# Binding a strand and a terminal loop of the thioesterase YigI

The site considered here poses a problem of mixed chemistry. A β-strand offers backbone hydrogen bonds amid both nonpolar and charged side chains, while the nearby N-terminal loop places hydrophobic groups beside acidic ones. A binder has to cover the nonpolar surface without stranding the charges. The target is the medium/long-chain acyl-CoA thioesterase YigI from Sphingobacteriales bacterium UPWRP_1, and the binder is a 69-residue miniprotein. All structures and binding effects described here are computed, and none has been measured.

Target sequence: MFELDDPFVAEKVAKMMRQNHFMHFIGFEVTKVAPGVVEGQLVLQNHHRQQNGYAHGGIMTTLCDTVAGFAAFTLIAPELHVVTAEIKVVYYRPAIADVLFAHGRVDKPGAKLHFCESEVFGWVNNQKKVFAKATATMIVV

Starting binder: GVLPLYDLKNKVYVVVNDRDEEVIISVAEARAFLAEFNRLVRRGEAEDTREDFLDFLGRRLAGYPWRPR

Modelled complex:
Amino acid sequence: MFELDDPFVAEKVAKMMRQNHFMHFIGFEVTKVAPGVVEGQLVLQNHHRQQNGYAHGGIMTTLCDTVAGFAAFTLIAPELHVVTAEIKVVYYRPAIADVLFAHGRVDKPGAKLHFCESEVFGWVNNQKKVFAKATATMIVV
Amino acid sequence: GVLPLYDLKNKVYVVVNDRDEEVIISVAEARAFLAEFNRLVRRGEAEDTREDFLDFLGRRLAGYPWRPR
Repeated sequence: MFELDDPFVAEKVAKMMRQNHFMHFIGFEVTKVAPGVVEGQLVLQNHHRQQNGYAHGGIMTTLCDTVAGFAAFTLIAPELHVVTAEIKVVYYRPAIADVLFAHGRVDKPGAKLHFCESEVFGWVNNQKKVFAKATATMIVV
Repeated sequence: GVLPLYDLKNKVYVVVNDRDEEVIISVAEARAFLAEFNRLVRRGEAEDTREDFLDFLGRRLAGYPWRPR
């Protein structure tokens, strides 16, 4: 009989997040998980913005990479690690919102390679506006 | 995949049922639904997989009867 281990997976992710100084510095938090899926959010602050007031493209890349990596991490043993082999980010539009939401998922799991997708979006006038999408390859180490 | 998601802060499941409605259930409720599902598995009416359980849950929370795939 399979078991519902999502609370255990969530604790595994939470433990790794507590050790992630860079995520704490930028203020990103993971909010929801499932096997192969991670959702998180970032309340946008001025130190995230580039010179024209939009969220910096580097913030989009960082969020896309982080949720893709954690999505892969949900599928592996807790003593193993994930590193990014490649990520490609497409920036659809200037990121203007109060909160950035980031969603990552594993499209194709494997023993060593996990192929992931991620996106960053916000809610503007009650409409979802996608700011960036990524594809990424994660390597289990 | 995407359904259901475990909310880390509130320690509940957020489930989008087969009517595209968000339903919040506790861990205890989710485990009770799993026990109900396991009865279907013992009857040979479902496979013992997360995928079949998620399909069951989506239908059950929308008020639809279970149909094996």

In the starting model, binder Tyr6 and Leu8 form backbone hydrogen bonds with target Val33 and Thr31, respectively, while the binder's helices gather around target Met1, Phe2 and Leu4. Each variant carries mutations to the parent sequence, meaning the best binder found up to that point.

## The target's strand and N-terminal loop

When L5F+R50L is introduced, the complex is predicted to be far weaker. In the parent, binder Leu5 lies against target Lys32, Val37 and Glu39, while binder Arg50 contacts target Phe2 and Pro35 and forms a salt bridge with Asp6. The variant has no reliable bound model. Phenylalanine may fit poorly against the strand, and leucine cannot form the salt bridge, but the two effects cannot be separated.

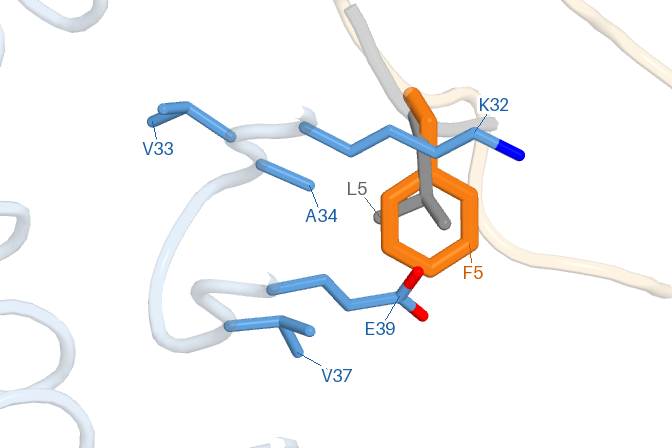
L5F beside target Lys32, Val37 and Glu39, with the old side chain in gray, the new one in orange and target residues in blue. These views use one predicted model apiece and draw its polar contacts as dashes; a bond that most other predictions lack is treated as absent in the text.

If G1N+K9N is tested, it should come out behind the parent sequence. Binder Gly1 has no persistent contact, Lys9 only grazes target Thr31, and neither asparagine engages the target. Elsewhere, binder Leu5 loses target Glu39 and Tyr6 loses Asp6 and Pro7, although binder Leu3, Leu8 and Tyr13 gain contacts. A small shift of the strand may be responsible.

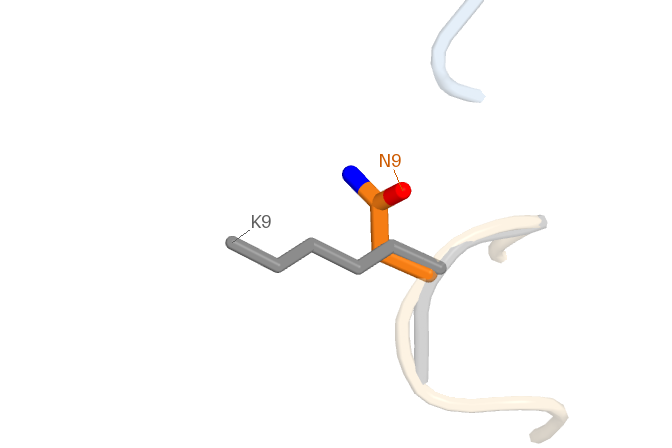
K9N, with no target residue near enough to be drawn.

For the binder in complex with the target, K9P+F53V is predicted to be a strongly affinity-reducing change, and no dependable pose emerges. Phe53, on the binder's second helix, normally rests against target Phe2 and Leu4, which the shorter valine may not reach. Proline could also distort the binder loop just after the backbone bond made by Leu8.

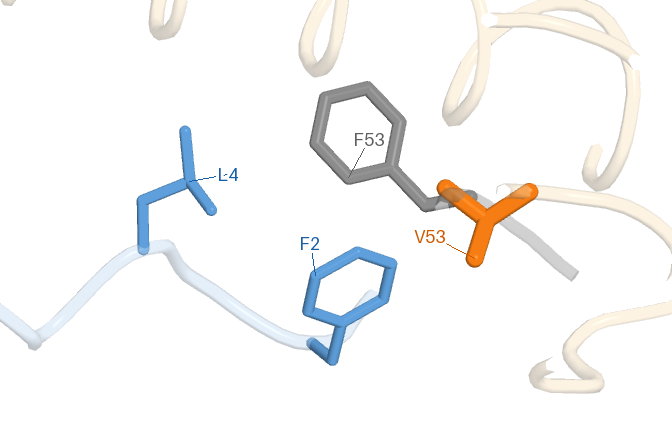
F53V laid onto the parent's pose, near target Phe2 and Leu4.

Against the parent sequence, K9Y+D48Y+F53I loses heavily on predicted affinity, and its placement is uncertain. Binder Asp48 ordinarily contacts target Met1 and hydrogen-bonds to the backbone of Met1 and Phe2. Tyrosine is unlikely to reproduce that geometry, and isoleucine removes the neighboring aromatic ring at binder position 53. Lys9 has little contact to lose.

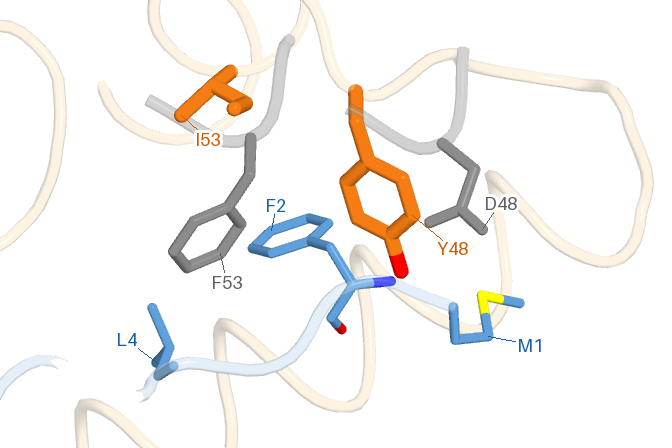
D48Y and F53I laid onto the parent's pose, near target Met1, Phe2 and Leu4.

## The binder's first strand

When L5Y+Y6H+F37L is introduced, the modelled complex is much weaker and has no well-defined arrangement. Besides replacing binder Leu5 with a large polar ring, the variant shrinks Tyr6, which covers target Asp6, Pro7 and Ala10, and Phe37, which meets target Phe2. Both halves of the interface are altered, so no single mutation can be blamed.

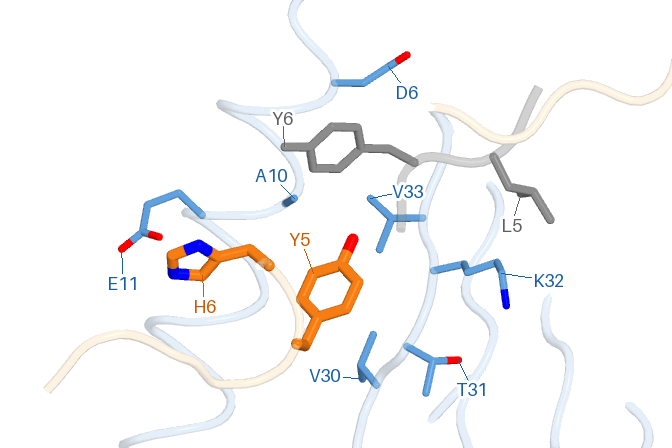
L5Y and Y6H laid onto the parent's pose, near target Asp6, Ala10, Lys32 and Val33.

If L5N+R42K is tested, it should fall far behind the parent sequence. The binder can no longer be placed with confidence. Its Arg42 merely brushes target Met1, and lysine preserves the charge, so L5N is the likelier cause. A short amide is a poor substitute for leucine against target Val37 and the aliphatic stems of Lys32 and Glu39.

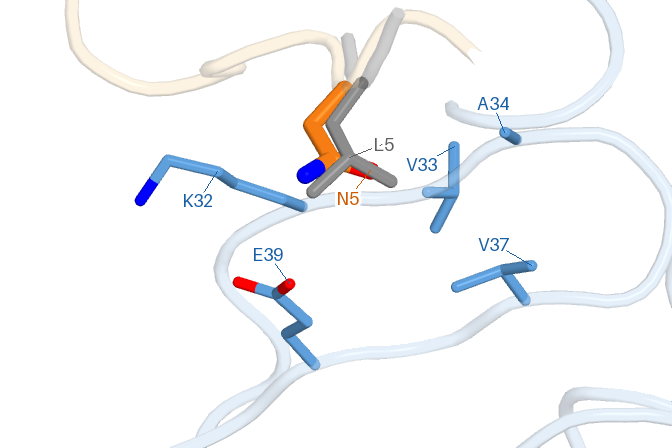
L5N laid onto the parent's pose, near target Lys32, Val37 and Glu39.

The V2P+L5Q+F53M variant is expected to reduce affinity sharply, and again yields no trustworthy pose. Binder Val2 has no lasting contact to give up. Glutamine, however, brings a polar group to the Leu5 site, and methionine replaces a rigid ring with a flexible chain beside target Phe2 and Leu4. Either could loosen the packing.

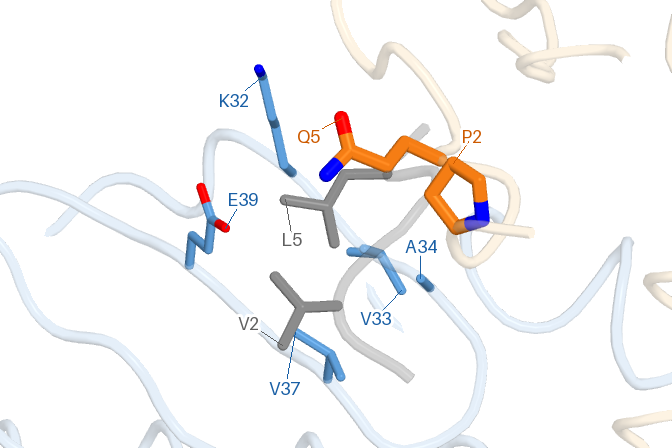
L5Q and V2P, with target Lys32, Val33, Ala34, Val37 and Glu39.

Against the parent sequence, L5T+V27L loses by a wide margin on computed affinity, with its binding mode unresolved. Threonine generally suits strands, but offers less nonpolar surface than leucine to target Val37. Binder Val27 lies against target Pro7, where the longer leucine might cause crowding.

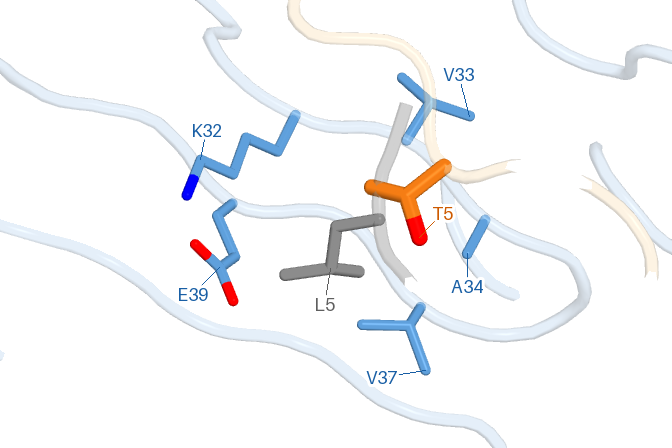
L5T beside target Lys32, Val37 and Glu39.

## The surfaces around target Phe2 and Val33

When P4L+A35E+R50Y is introduced, the predicted complex is tighter, and this variant becomes the parent sequence. Binder Tyr50 keeps the contacts that arginine made with target Phe2 and Pro35, while giving up the salt bridge to Asp6. An aromatic ring plausibly suits these nonpolar neighbors. Binder Pro4 only skimmed target Ala34, and its leucine replacement also lightly touches target Leu4 and Val33. Binder position 35 makes no steady contact before or after.

The surrounding contacts shift as well. Binder Leu3 reaches target Val37, Leu8 trades Lys32 for Val30, and Arg69 approaches the like charge of Lys32. Binder Tyr6 loses target Pro7, and Tyr13 loses its hydrogen bond to Asp6. The gain belongs to the three mutations together, although it suggests that the Arg50 salt bridge is dispensable in this setting.

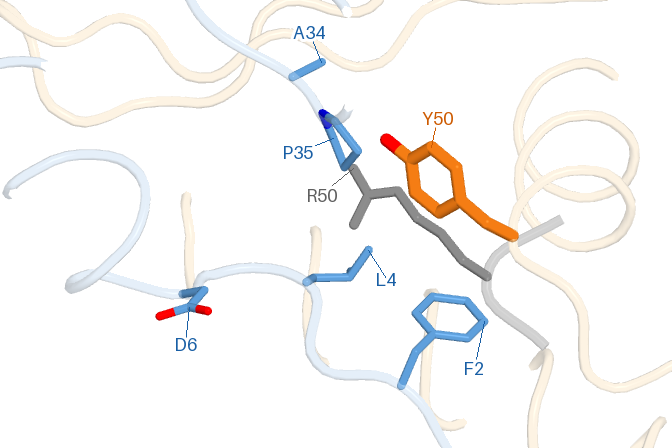
R50Y among target Phe2, Leu4, Asp6, Ala34 and Pro35.

If Y6D+V14E+R69S is tested, it should come out well behind the new parent, and no credible complex is obtained. In that parent, binder Tyr6 covers target Ala10, Val14 lies against Lys32, and Arg69 forms a salt bridge with Glu39. Removing arginine could ease repulsion from target Lys32, but forfeits the bridge. Aspartate, a poor strand former, may also unsettle the backbone pairing with target Val33.

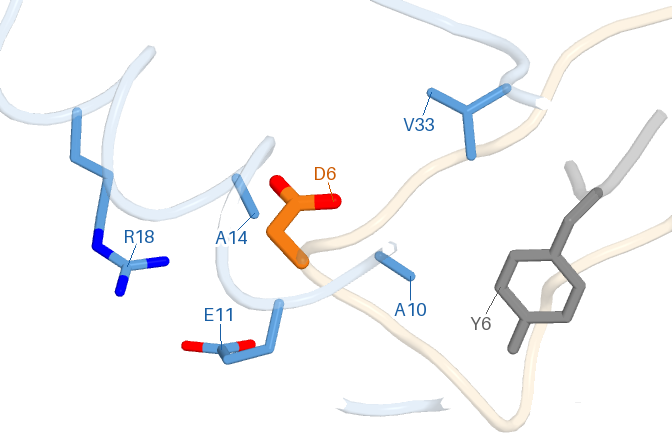
Y6D laid onto the parent's pose, near target Ala10, Glu11, Ala14, Arg18 and Val33.

For the binder in complex with the target, L8F+V12L is predicted to lower affinity. Binder Phe8 retains leucine's backbone bond to target Thr31 and its packing against Ala10, Val30, Thr31 and Val33, and additionally reaches Val13 and Lys32. Binder position 12 has no steady contact with either side chain. The contacts do not explain the loss, and a broader footprint is evidently no guarantee of a better fit.

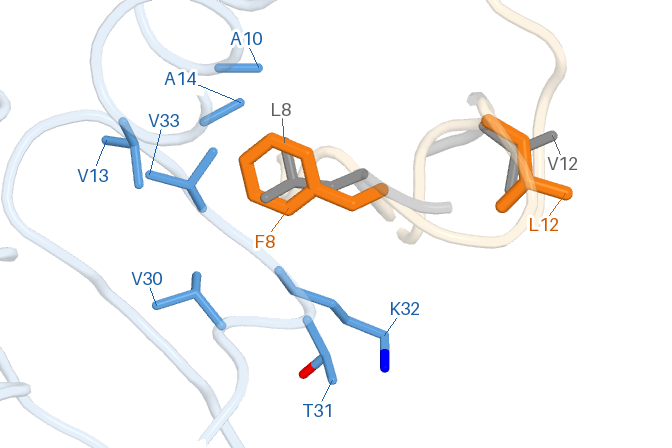
L8F and V12L, with target Ala10, Val13, Val30, Thr31, Lys32 and Val33.

## The binder's first helix and the adjoining strand contacts

Against the parent sequence, N38R+Y64R wins on predicted affinity and is carried forward as the new parent. Binder Asn38 simply rested against target Met1. Arg38 keeps that contact, donates a hydrogen bond to the backbone of target Phe2 and forms a salt bridge with Glu3, as suits a long side chain with a cationic tip.

Binder position 64 stays clear of the target, making N38R the likelier contributor, though it is not tested alone. Binder Tyr6 also regains target Pro7, Leu8 regains Lys32, and Tyr13 restores its hydrogen bond to Asp6, while Asp48 loses its bond to the Met1 backbone.

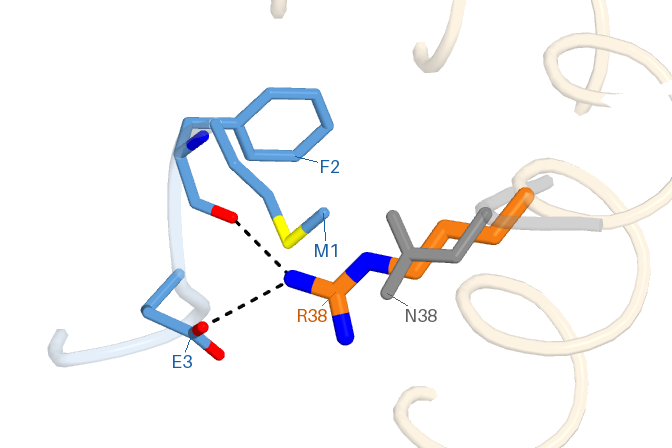
N38R beside target Met1, Phe2 and Glu3.

When Y6L+D7M+A30E is introduced, the computed complex is far weaker, with no convincing pose. Leucine is hydrophobic but lacks the broad ring that binder Tyr6 spreads over target Asp6, Pro7 and Ala10. D7M removes a negative charge beside target Lys32, and A30E adds one where alanine only just touches target Leu4. Any of these could contribute.

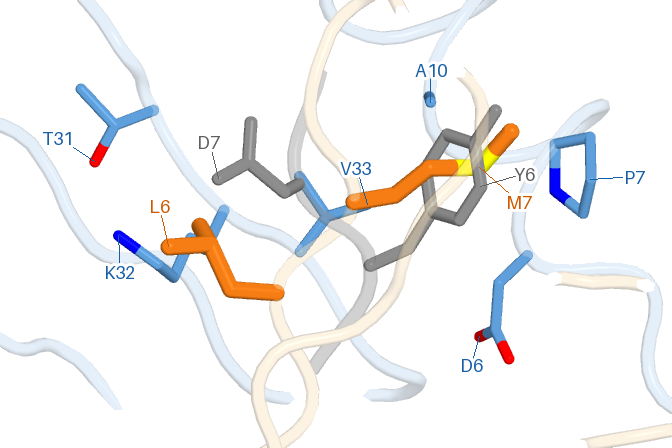
Y6L and D7M laid onto the parent's pose, near target Asp6, Pro7, Ala10 and Lys32.

If L5H+F53Y is tested, it should trail the parent sequence badly, and its orientation on the target is uncertain. Histidine places a polar ring where binder Leu5 meets target Lys32, Val37 and Glu39. Tyrosine preserves the ring facing target Phe2, but its hydroxyl may lack room or a partner.

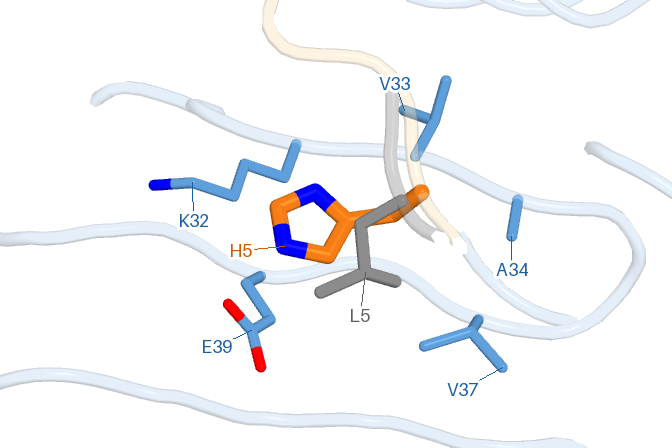
L5H laid onto the parent's pose, near target Lys32, Val37 and Glu39.

The L8A+F37M variant is predicted to be strongly affinity-reducing and gives no reliable complex. Alanine could still make the backbone bond to target Thr31, but is probably too small to replace binder Leu8 across target Ala10, Val30, Thr31, Lys32 and Val33. Methionine meanwhile removes an aromatic partner of target Phe2.

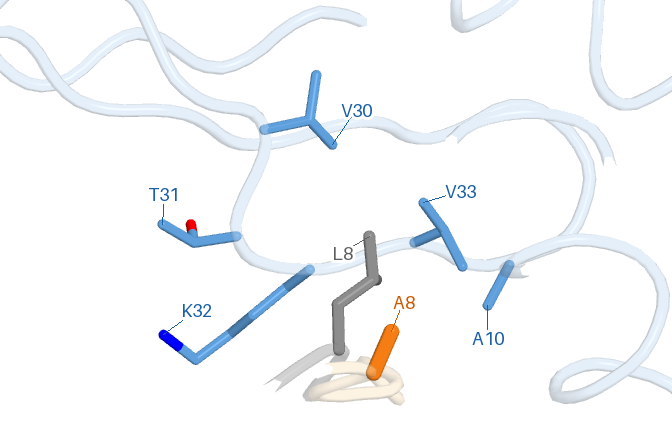
L8A laid onto the parent's pose, near target Ala10, Val30, Thr31, Lys32 and Val33.

Against the parent sequence, L34Q+F37G+T49R loses on modelled affinity, although it keeps a defined pose. Binder Gln34 retains leucine's contacts with target Phe2 and Leu4 and adds a hydrogen bond to the Phe2 backbone. Gly37 scarcely touches Phe2, and binder position 49 remains marginal to it. Binder Tyr6 loses target Pro7, Leu8 loses Lys32, and Tyr13 loses its bond to Asp6.

The new hydrogen bond apparently cannot offset the lost packing. Yet since the pose survives even glycine here, the larger losses accompanying F37L and F37M may owe more to their companion mutations.

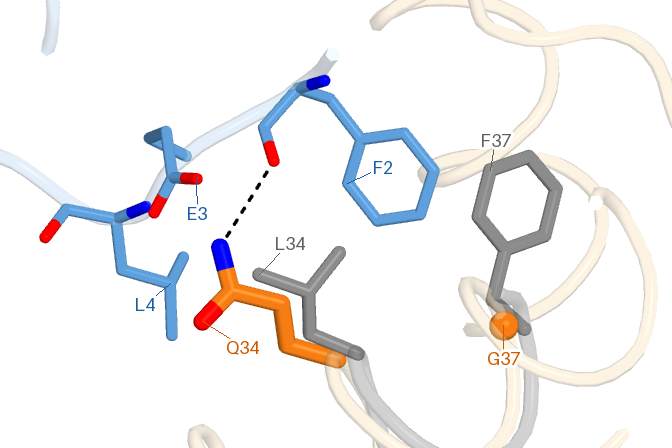
L34Q and F37G beside target Phe2, Glu3 and Leu4.

When L5M+R38E is introduced, the complex is predicted to be much weaker. Binder Met5 keeps leucine's contacts and extends to target Val33 and Ala34. Glu38 still touches target Met1, but loses the Phe2 backbone bond and the salt bridge to Glu3, which it may now repel. Binder Asp48 recovers its bond to Met1, while Arg69 moves away from target Lys32 and loses its bridge to Glu39. Charge reversal is a plausible cause, although methionine may share the blame.

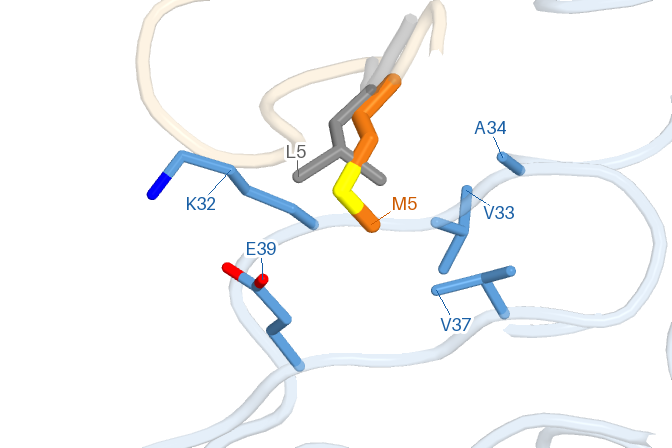
L5M beside target Lys32, Val33, Ala34, Val37 and Glu39.

## What the target asks of a binder

The best design carries P4L+A35E+N38R+R50Y+Y64R. It is predicted to bind far better than the starting sequence, with a confidently modelled interface.

Final binder: GVLLLYDLKNKVYVVVNDRDEEVIISVAEARAFLEEFRRLVRRGEAEDTYEDFLDFLGRRLAGRPWRPR

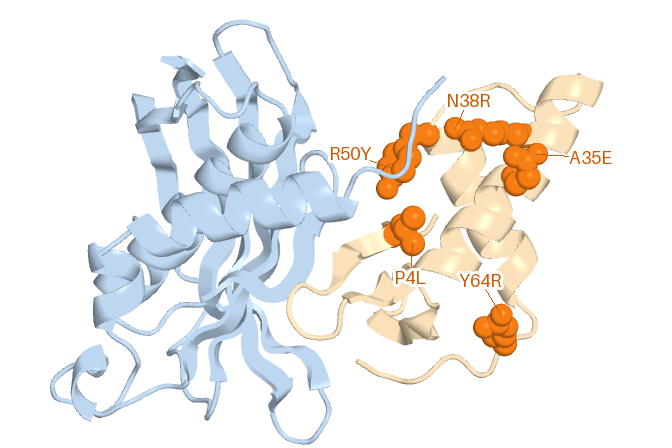
The final complex, with the target in pale blue, the binder in pale orange and side chains that differ from the start as orange spheres.

Along the target's strand, the predictions favor backbone pairing with Val33 and Thr31, supported by binder Leu5 against Val37, Tyr6 over Pro7 and Ala10, and Leu8 between Ala10 and the strand. Every variant that replaces one of these three binder residues fares worse, though each also carries other mutations. Binder Tyr13 adds a hydrogen bond to target Asp6, and Arg69 a salt bridge to Glu39.

At the N-terminal loop, the predictions favor enclosing target Phe2 with binder Leu34, Phe37, Tyr50 and Phe53, keeping Asp48 beside target Met1, and placing a long cationic side chain at binder position 38 to reach target Glu3. They argue against polar or aromatic replacements for binder Leu5, smaller residues at positions 6 and 8, extra bulk at 8, loss of phenylalanine at 37 or 53, and a negative charge at 38.